User: The target is a plasmid stabilization protein from Alphaproteobacteria, or possibly one domain of it.

Its sequence is: MKLALSRAAAAELDELLGYVGERNPSAAAHVEASLRQTFDRICRYPEAAERVEQRPAVRRVPLVRYPYVIYYELSPDTVTILRILHGARRQPWSAEGDEP

The starting design, a 93-residue minibinder, is: SEAARALAGSSRRDRARLRELVRRRPDLLERSLRDPDVFLEVAQEEVAGPSGNPGFMLHVVRIRRFFKRLRRYPEAERRRKKRELVEELERPQ

Backbone model:
Amino acid sequence: MKLALSRAAAAELDELLGYVGERNPSAAAHVEASLRQTFDRICRYPEAAERVEQRPAVRRVPLVRYPYVIYYELSPDTVTILRILHGARRQPWSAEGDEP
Amino acid sequence: SEAARALAGSSRRDRARLRELVRRRPDLLERSLRDPDVFLEVAQEEVAGPSGNPGFMLHVVRIRRFFKRLRRYPEAERRRKKRELVEELERPQ
């Protein structure tokens, strides 16, 4: 499947890589490898991940080896990454009718 | 250089795709100086291909970051660094 990122997800990815790179400059490459591994798995098995209870069209999967959660949605040919959030942060779609 | 870091680790295929994107959209890089998200959005629209293209999209995000970081520079310097990205992209591998 084709992979796309929302503006929010691209900004969150940039923040994640910046945060990790400042604490451990070599760690940015490891995070990128984990992102590539996780995104590749999502594209190969897009329907395997847990659905978000309040928004069943949205799925969530943990980033390999890092405490982040990736939220995405599916269309027939595209996986769209909606959000990339630290697991301790406020979860999107916390109330019925809200969007991420 | 920032241009070299933005393209570091890109495959010959990914660089060819980036060159083709820039060729098909000749004003893309100039627009991206003003709004880095333009690069992301145009690259996602122009990518035609099979699923499982996460390596290319990570490079697209790196280039978005490159443009984002350029915004801290004066206009003349931003244009120079944009030209360096083009030169690096055209460099033989």
């Amino acid at each position: 499947m084709k992979l796309a990122l929302s503006r929010a997800a691209a900004a969150e990815l940039d923040e994640l890589l910046g945060y990790v790179g400042e604490r451990n400059p070599s760690a940015a490459a490891h995070v990128e490898a984990s992102l590539r591994q996780t995104f590749d798995r999502i594209c190969r098995y897009p329907e395997a991940a847990e659905r978000v209870e309040q928004r069943p069209a949205v799925r969530r999967v943990p980033l390999v080896r890092y405490p982040y959660v990736i939220y995405y949605e599916l269309s027939p040919d595209t996986v769209t990454i909606l959000r990339i959030l630290h697991g301790a942060r406020r979860q999107p779609w916390s109330a019925e009718g809200d969007e991420p | 250089s920032e241009a070299a870091r933005a393209l570091a680790g890109s495959s010959r295929r990914d660089r060819a795709r980036l060159r083709e994107l820039v060729r098909r959209r000749p004003d893309l890089l100039e627009r991206s100086l003003r709004d880095p998200d333009v690069f992301l959005e145009v690259a996602q629209e122009e990518v035609a291909g099979p699923s499982g293209n996460p390596g290319f999209m990570l490079h697209v995000v790196r280039i978005r970051r490159f443009f984002k970081r350029l915004r801290r520079y004066p206009e003349a310097e931003r244009r120079r660094k944009k030209r360096e990205l083009v030169e690096e992209l055209e460099r033989p591998q």

Where does it sit?

Advisor: The site spans the target's N-terminal strand, around K2 to L5, and two helical stretches, one carrying R7, A10, L13 and D14, the other E32, L35, R36 and F39. The binder meets it mainly with helices 4 and 5. All structures and binding effects here are computed predictions, and none is measured.

User: Take the starting design as the template, meaning the best so far. Binder G55, in helix 5, only grazes target R36. What does G55->L do?

Advisor: The mutant ranks lower. Leucine packs against target R36, but binder L58 loses its own contact there. The added bulk probably displaces a neighbor's packing instead of filling empty space.

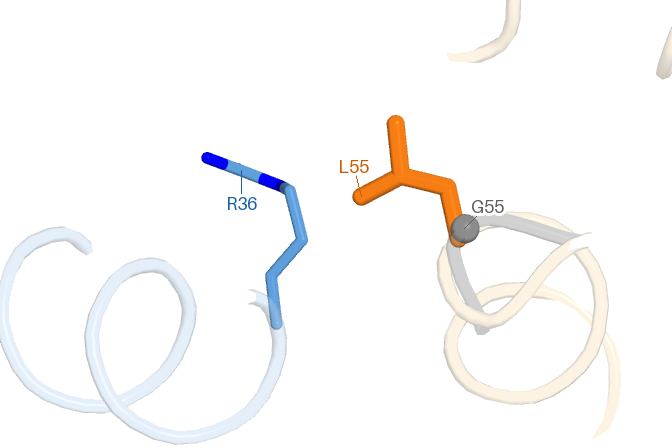
G55->L beside target R36, with the old side chain in gray, the new one in orange and target residues in blue. Throughout, dashed lines are the polar contacts of just the one model drawn; a bond that most other predictions lack is treated as absent in the text.

User: Binder R64, also in helix 5, rests against target A10. How about R64->M?

Advisor: The ranking is essentially unchanged, so the template stays. Methionine only brushes A10, and binder M57 loses contact with target L5. A long, flexible, uncharged side chain seems an adequate substitute in this template.

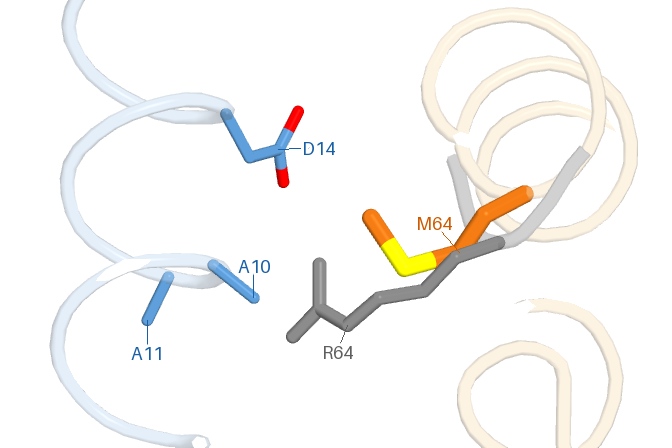
R64->M with target A10, A11 and D14.

User: In helix 4, binder E41 forms a salt bridge with target R7. What happens with E41->R?

Advisor: It is expected to reduce affinity. The new arginine hardly reaches R7, and binder R64 comes off target A10. Reversing the charge removes the bridge and puts two positive groups near each other, which likely explains the drop.

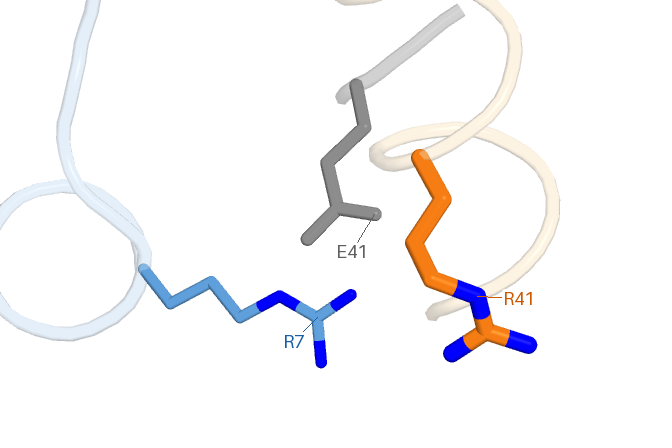
E41->R with target R7.

User: Binder Q44, in helix 4, packs on target A4, hydrogen-bonds to the backbone of L5 and has a backbone hydrogen bond with K2. And Q44->N?

Advisor: This one ranks higher and becomes the template. Asparagine keeps the A4 and L5 contacts, though not the K2 bond. Binder L40 gains packing on target R7 and A10, and L58 on target L13, while binder R64 leaves A10. An amide shorter by one carbon may let both helices settle closer.

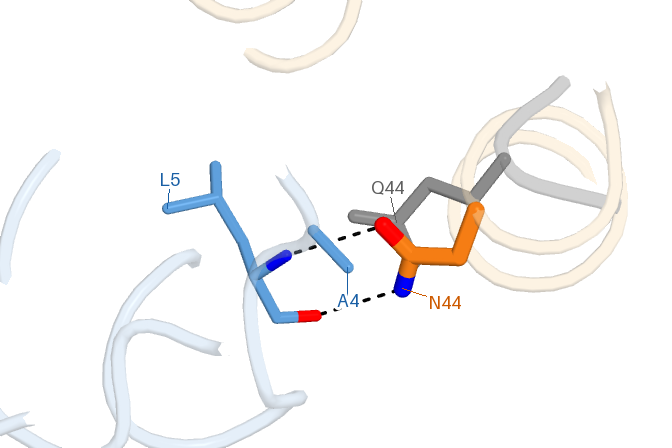
Q44->N with target A4 and L5.

User: Binder D37, in helix 4, lies against target R7 and forms a salt bridge with it in the starting design. What about D37->Y?

Advisor: Predicted affinity falls sharply. Tyrosine still packs on R7, but binder L40 loses that residue, P54 loses target R36, and G52 loses its backbone bond with target M1. A bulky neutral ring seems a poor replacement for a small acid beside this arginine.

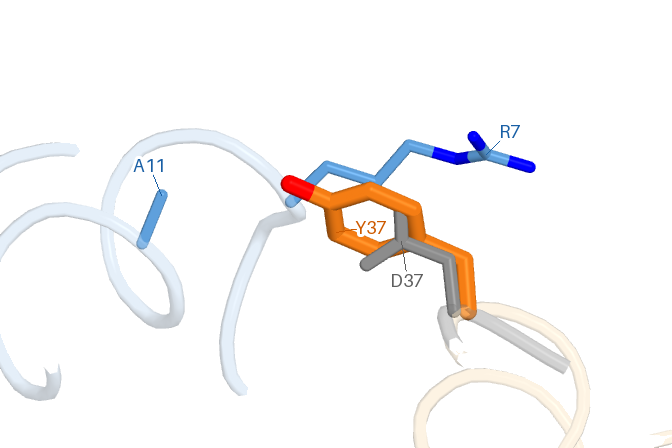
D37->Y with target R7 and A11.

User: Binder G55 grazes target R36, while R64 and K68 now both form salt bridges with target D14. How does G55->M/R64->F/K68->I fare?

Advisor: It ranks far lower. Methionine packs on target R36 and phenylalanine on A10, while isoleucine finds no lasting contact. Binder R69 picks up a bridge to D14, but R65 loses its bond to that residue's backbone, and L58 again loses R36. Both lost charge pairing and crowding are plausible, though no single change can be blamed.

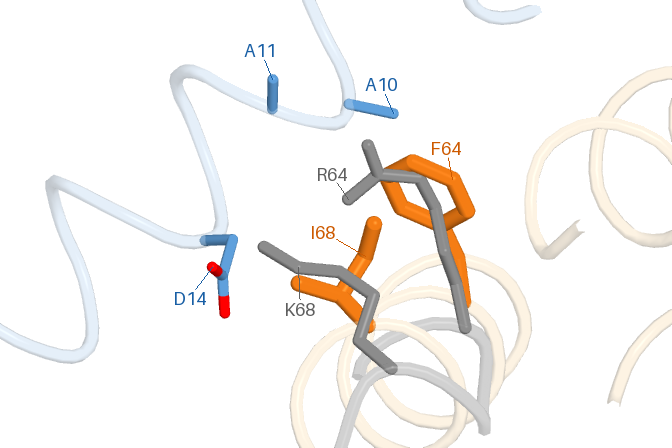
R64->F/K68->I with target A10, A11 and D14.

User: Binder R62, in helix 5, makes a salt bridge with target E32. What is predicted for R62->H?

Advisor: The change is expected to enhance affinity, and it joins N44 in the template. Histidine hydrogen-bonds to E32, and binder H59 gains a hydrogen bond to target R36, although the G52 bond with target M1 goes. A compact polar ring may fit this spot better than a long, mobile arginine.

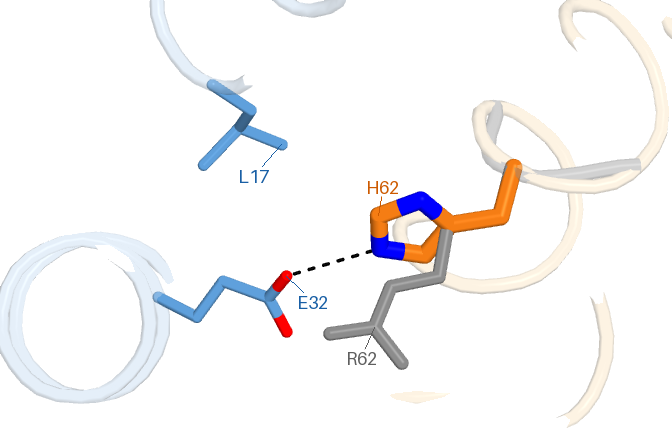
R62->H with target L17 and E32.

User: Binder V22, in helix 2, has no stable contact with the target. Does V22->I matter?

Advisor: The mutant ranks about level with the template and is not kept. Isoleucine also stays clear of the target, though binder L58 gains packing on target F39. One extra carbon away from the interface appears to be tolerated.

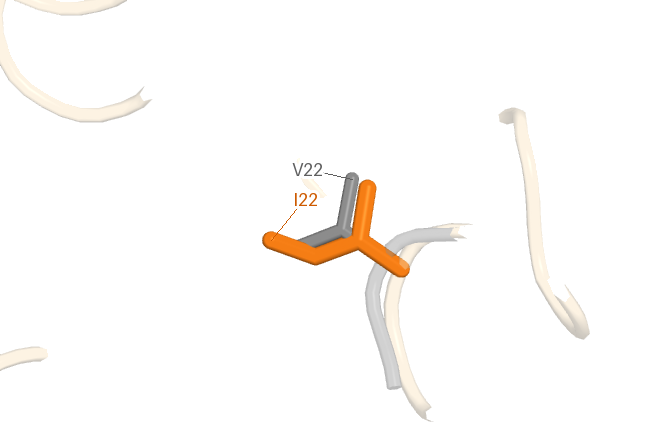
V22->I, with no target residue near enough to be drawn.

User: Binder L40, in helix 4, packs against target L5, R7 and A10. What does L40->Y do?

Advisor: A large loss of affinity is expected. Tyrosine keeps R7 and A10 but not L5. Binder D37 loses R7, V61 loses A10, and R65 loses its bond to the target D14 backbone, despite new packing by L58 on target F39 and H62 on E32. The ring is probably the wrong size and shape for this space.

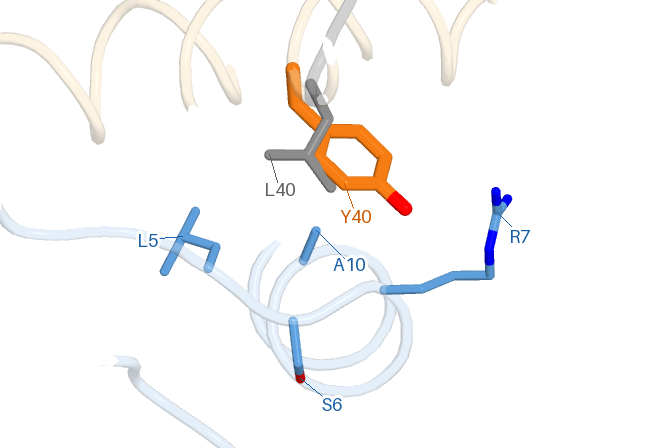
L40->Y with target L5, S6, R7 and A10.

User: Binder V22, R34 in helix 3 and L70 in helix 5 all lack steady target contacts. How about V22->I/R34->D/L70->A?

Advisor: Together they rank higher, and all three enter the template. None of the new residues holds a target contact, yet binder P54 gains packing on target C43, L58 on F39, and G55 a backbone hydrogen bond to R36. Binder H59 loses R36, and V61 loses target A10. The effect is presumably indirect. V22->I alone is neutral, and the other two are not separated, so the credit goes to the set.

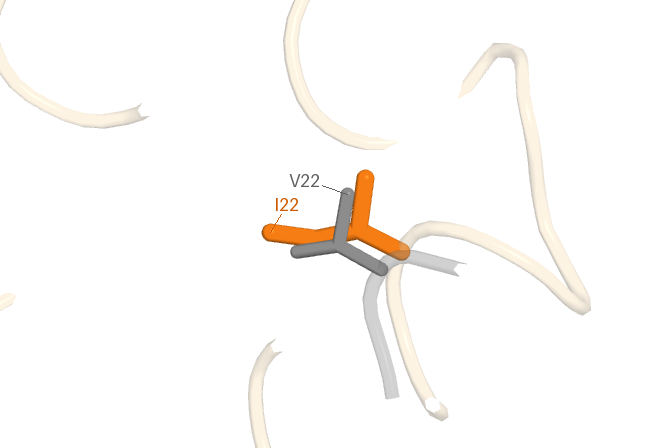
V22->I, which has no target residue close enough to show.

User: Binder S10, in a loop, and R17, in helix 2, make no lasting target contact, while N44 engages target K2, A4 and L5 in this template. What about S10->I/R17->L/N44->Q?

Advisor: That combination ranks lower. The new isoleucine and leucine remain off the target, and glutamine keeps the strand contacts, adding packing on L5. However, binder L40 loses target R7, P54 loses C43, and G55 loses its bond to R36. This agrees with the earlier preference for asparagine, but the other two changes may contribute.

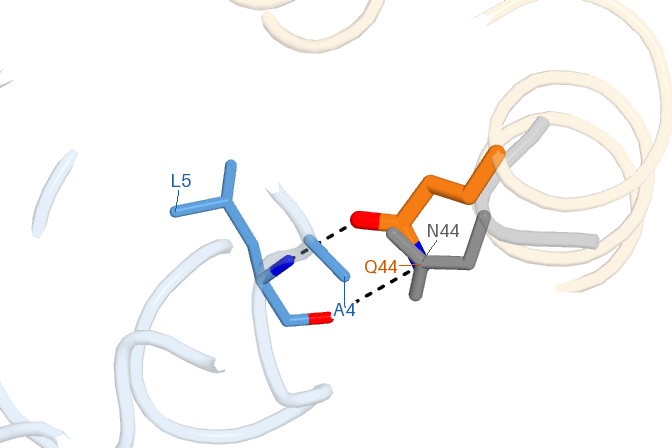
N44->Q with target A4 and L5.

User: Back to binder L40, which sits against target L5, R7 and A10. What happens with L40->A?

Advisor: The mutant falls far below the template. Alanine holds none of those contacts, and binder P54 and G55 lose their links to target C43 and R36, although D37 regains its salt bridge with R7. Trimming the side chain likely leaves a gap in the hydrophobic packing.

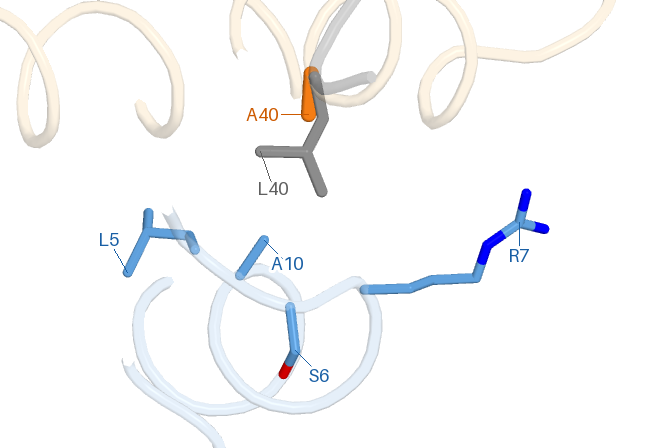
L40->A with target L5, S6, R7 and A10.

User: Binder R64 pairs with target D14 through a salt bridge. And R64->V?

Advisor: It is expected to reduce affinity greatly. Valine makes no steady contact, binder K68 also loses its D14 bridge, L40 loses target L5, and G55 its bond to R36. Methionine is tolerated here in the starting design, where R64 has no bridge, so charge may matter more in this template. Valine's short reach and poor fit to helices could also contribute.

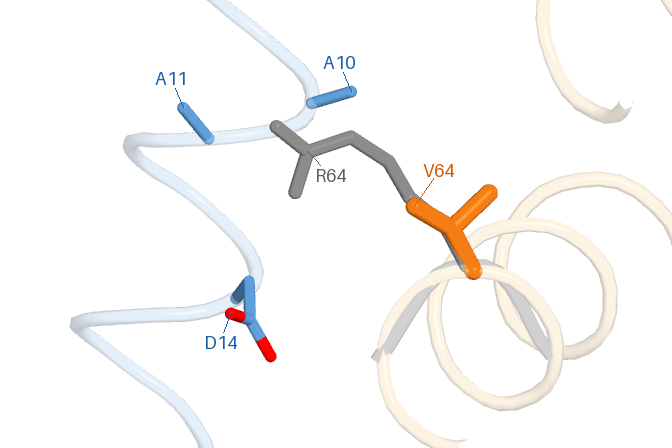
R64->V with target A10, A11 and D14.

User: With binder L40 packing on target L5, R7 and A10, how does L40->M compare?

Advisor: It ranks much lower. Methionine touches all three, binder D37 regains its bridge to R7, and R64 gains packing on A10, with only the G55 bond to target R36 lost. The contacts do not explain so large a drop. Given the tyrosine and alanine results, leucine's particular branched shape may be what fits.

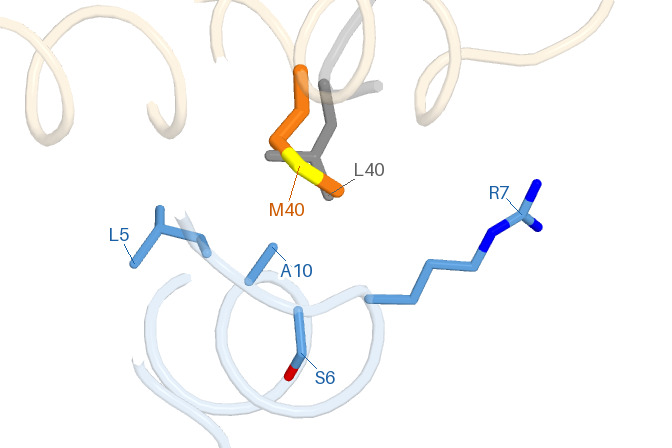
L40->M with target L5, S6, R7 and A10.

User: In this template binder D37 packs on target R7 without a steady salt bridge. What does D37->M do?

Advisor: Predicted affinity drops steeply. Methionine still lies against R7, but binder L40 loses that contact, P54 loses target C43, and G55 its bond to R36. As with tyrosine, a larger neutral residue seems to disturb the packing, and aspartate's charge may help even without a persistent bridge.

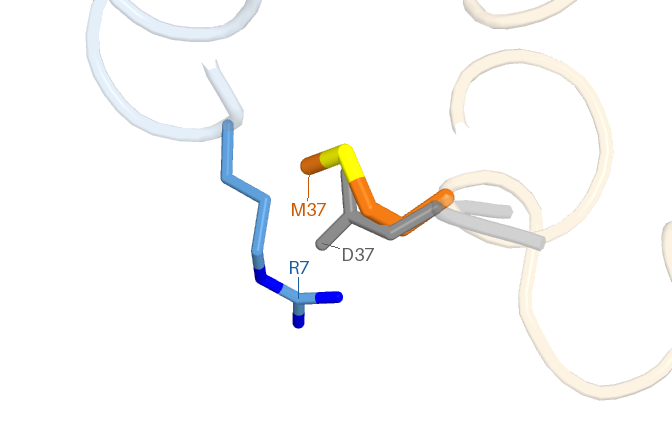
D37->M with target R7.

User: Binder D37 rests on target R7, and L58 in helix 5 on L13, L35, R36 and F39. Binder R65 packs on target D14, forms a salt bridge with it and bonds to its backbone. What about D37->L/L58->M/R65->N?

Advisor: The result ranks far below the template. Leucine scarcely meets R7. Methionine keeps L13 and F39 but trades L35 and R36 for E32, and asparagine packs on and hydrogen-bonds to D14 without a salt bridge. Binder L40 loses target L5 and R7, and N44 its K2 bond. Replacing D37 might be enough to explain this, so the other changes cannot be judged separately.

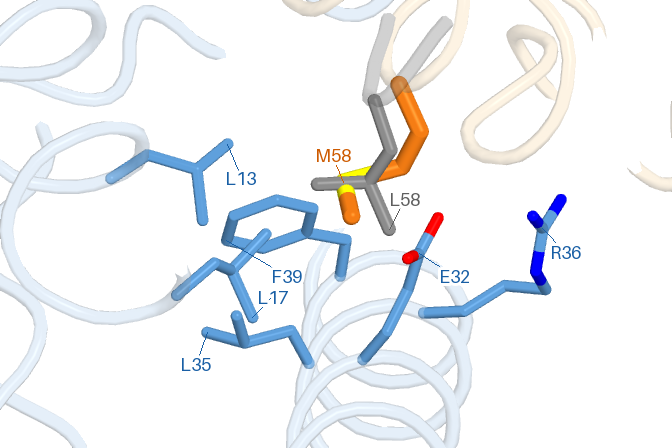
L58->M with target L13, L17, E32, L35, R36 and F39.

User: Binder P50, in a loop, just brushes target M1. How does P50->M fare?

Advisor: No real shift in affinity is expected, and the template stays. Methionine makes no lasting contact, and binder N44 loses its backbone bond with target K2. This edge of the site seems to contribute little.

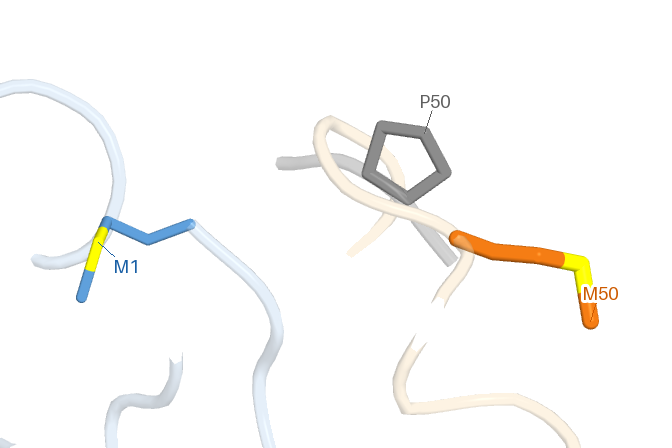
P50->M with target M1.

User: Binder H62 hydrogen-bonds to target E32. What is the prediction for H62->R?

Advisor: It ranks lower. Arginine restores the salt bridge with E32, but binder G55 loses its bond to target R36. Histidine is preferred in two different templates, suggesting that fit matters more here than a full positive charge.

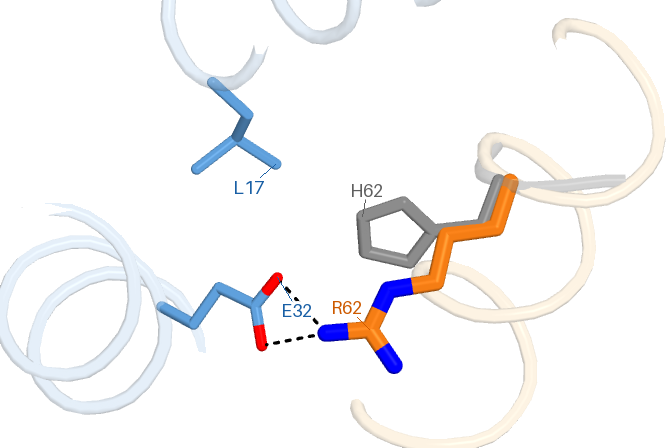
H62->R with target L17 and E32.

User: Which design comes out best overall?

Advisor: The one carrying V22->I/R34->D/Q44->N/R62->H/L70->A. It ranks far higher than the start, and its predicted interface is confident.

Its sequence is: SEAARALAGSSRRDRARLRELIRRRPDLLERSLDDPDVFLEVANEEVAGPSGNPGFMLHVVHIRRFFKRARRYPEAERRRKKRELVEELERPQ

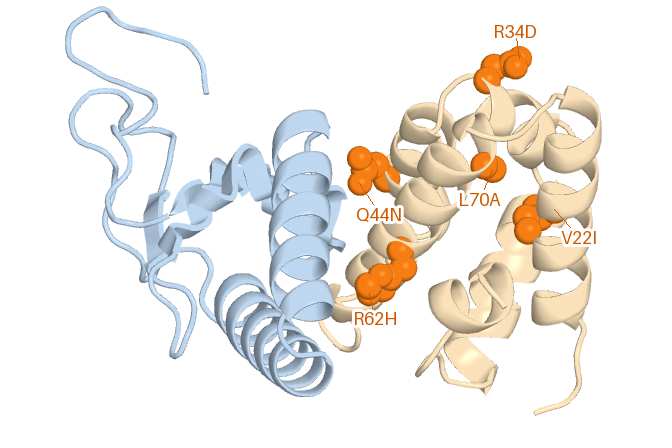
The whole final complex, with the target in pale blue, the binder in pale orange and side chains that differ from the start as orange spheres.

User: So what does this target want from a binder?

Advisor: On helix 4, the predictions favor leucine at 40 against target L5, R7 and A10, the acids D37 and E41 beside target R7, and a short amide, N44, along the target strand.

On helix 5, they favor H62 facing target E32, glycine at 55 beside target R36, and positive residues around target D14, supplied by R64, R65 and K68. Of those three, only R64 is changed alone. Binder P54, M57, L58 and V61 provide nonpolar packing across target L3, L5, L13, L35 and F39, though none is varied by itself.

The predictions argue against tyrosine, alanine or methionine at binder position 40, larger neutral residues at 37, a positive charge at 41, bulk at 55 and valine at 64. Keeping or adding a contact is no guarantee of a higher rank, since a change often shifts its neighbors' contacts too.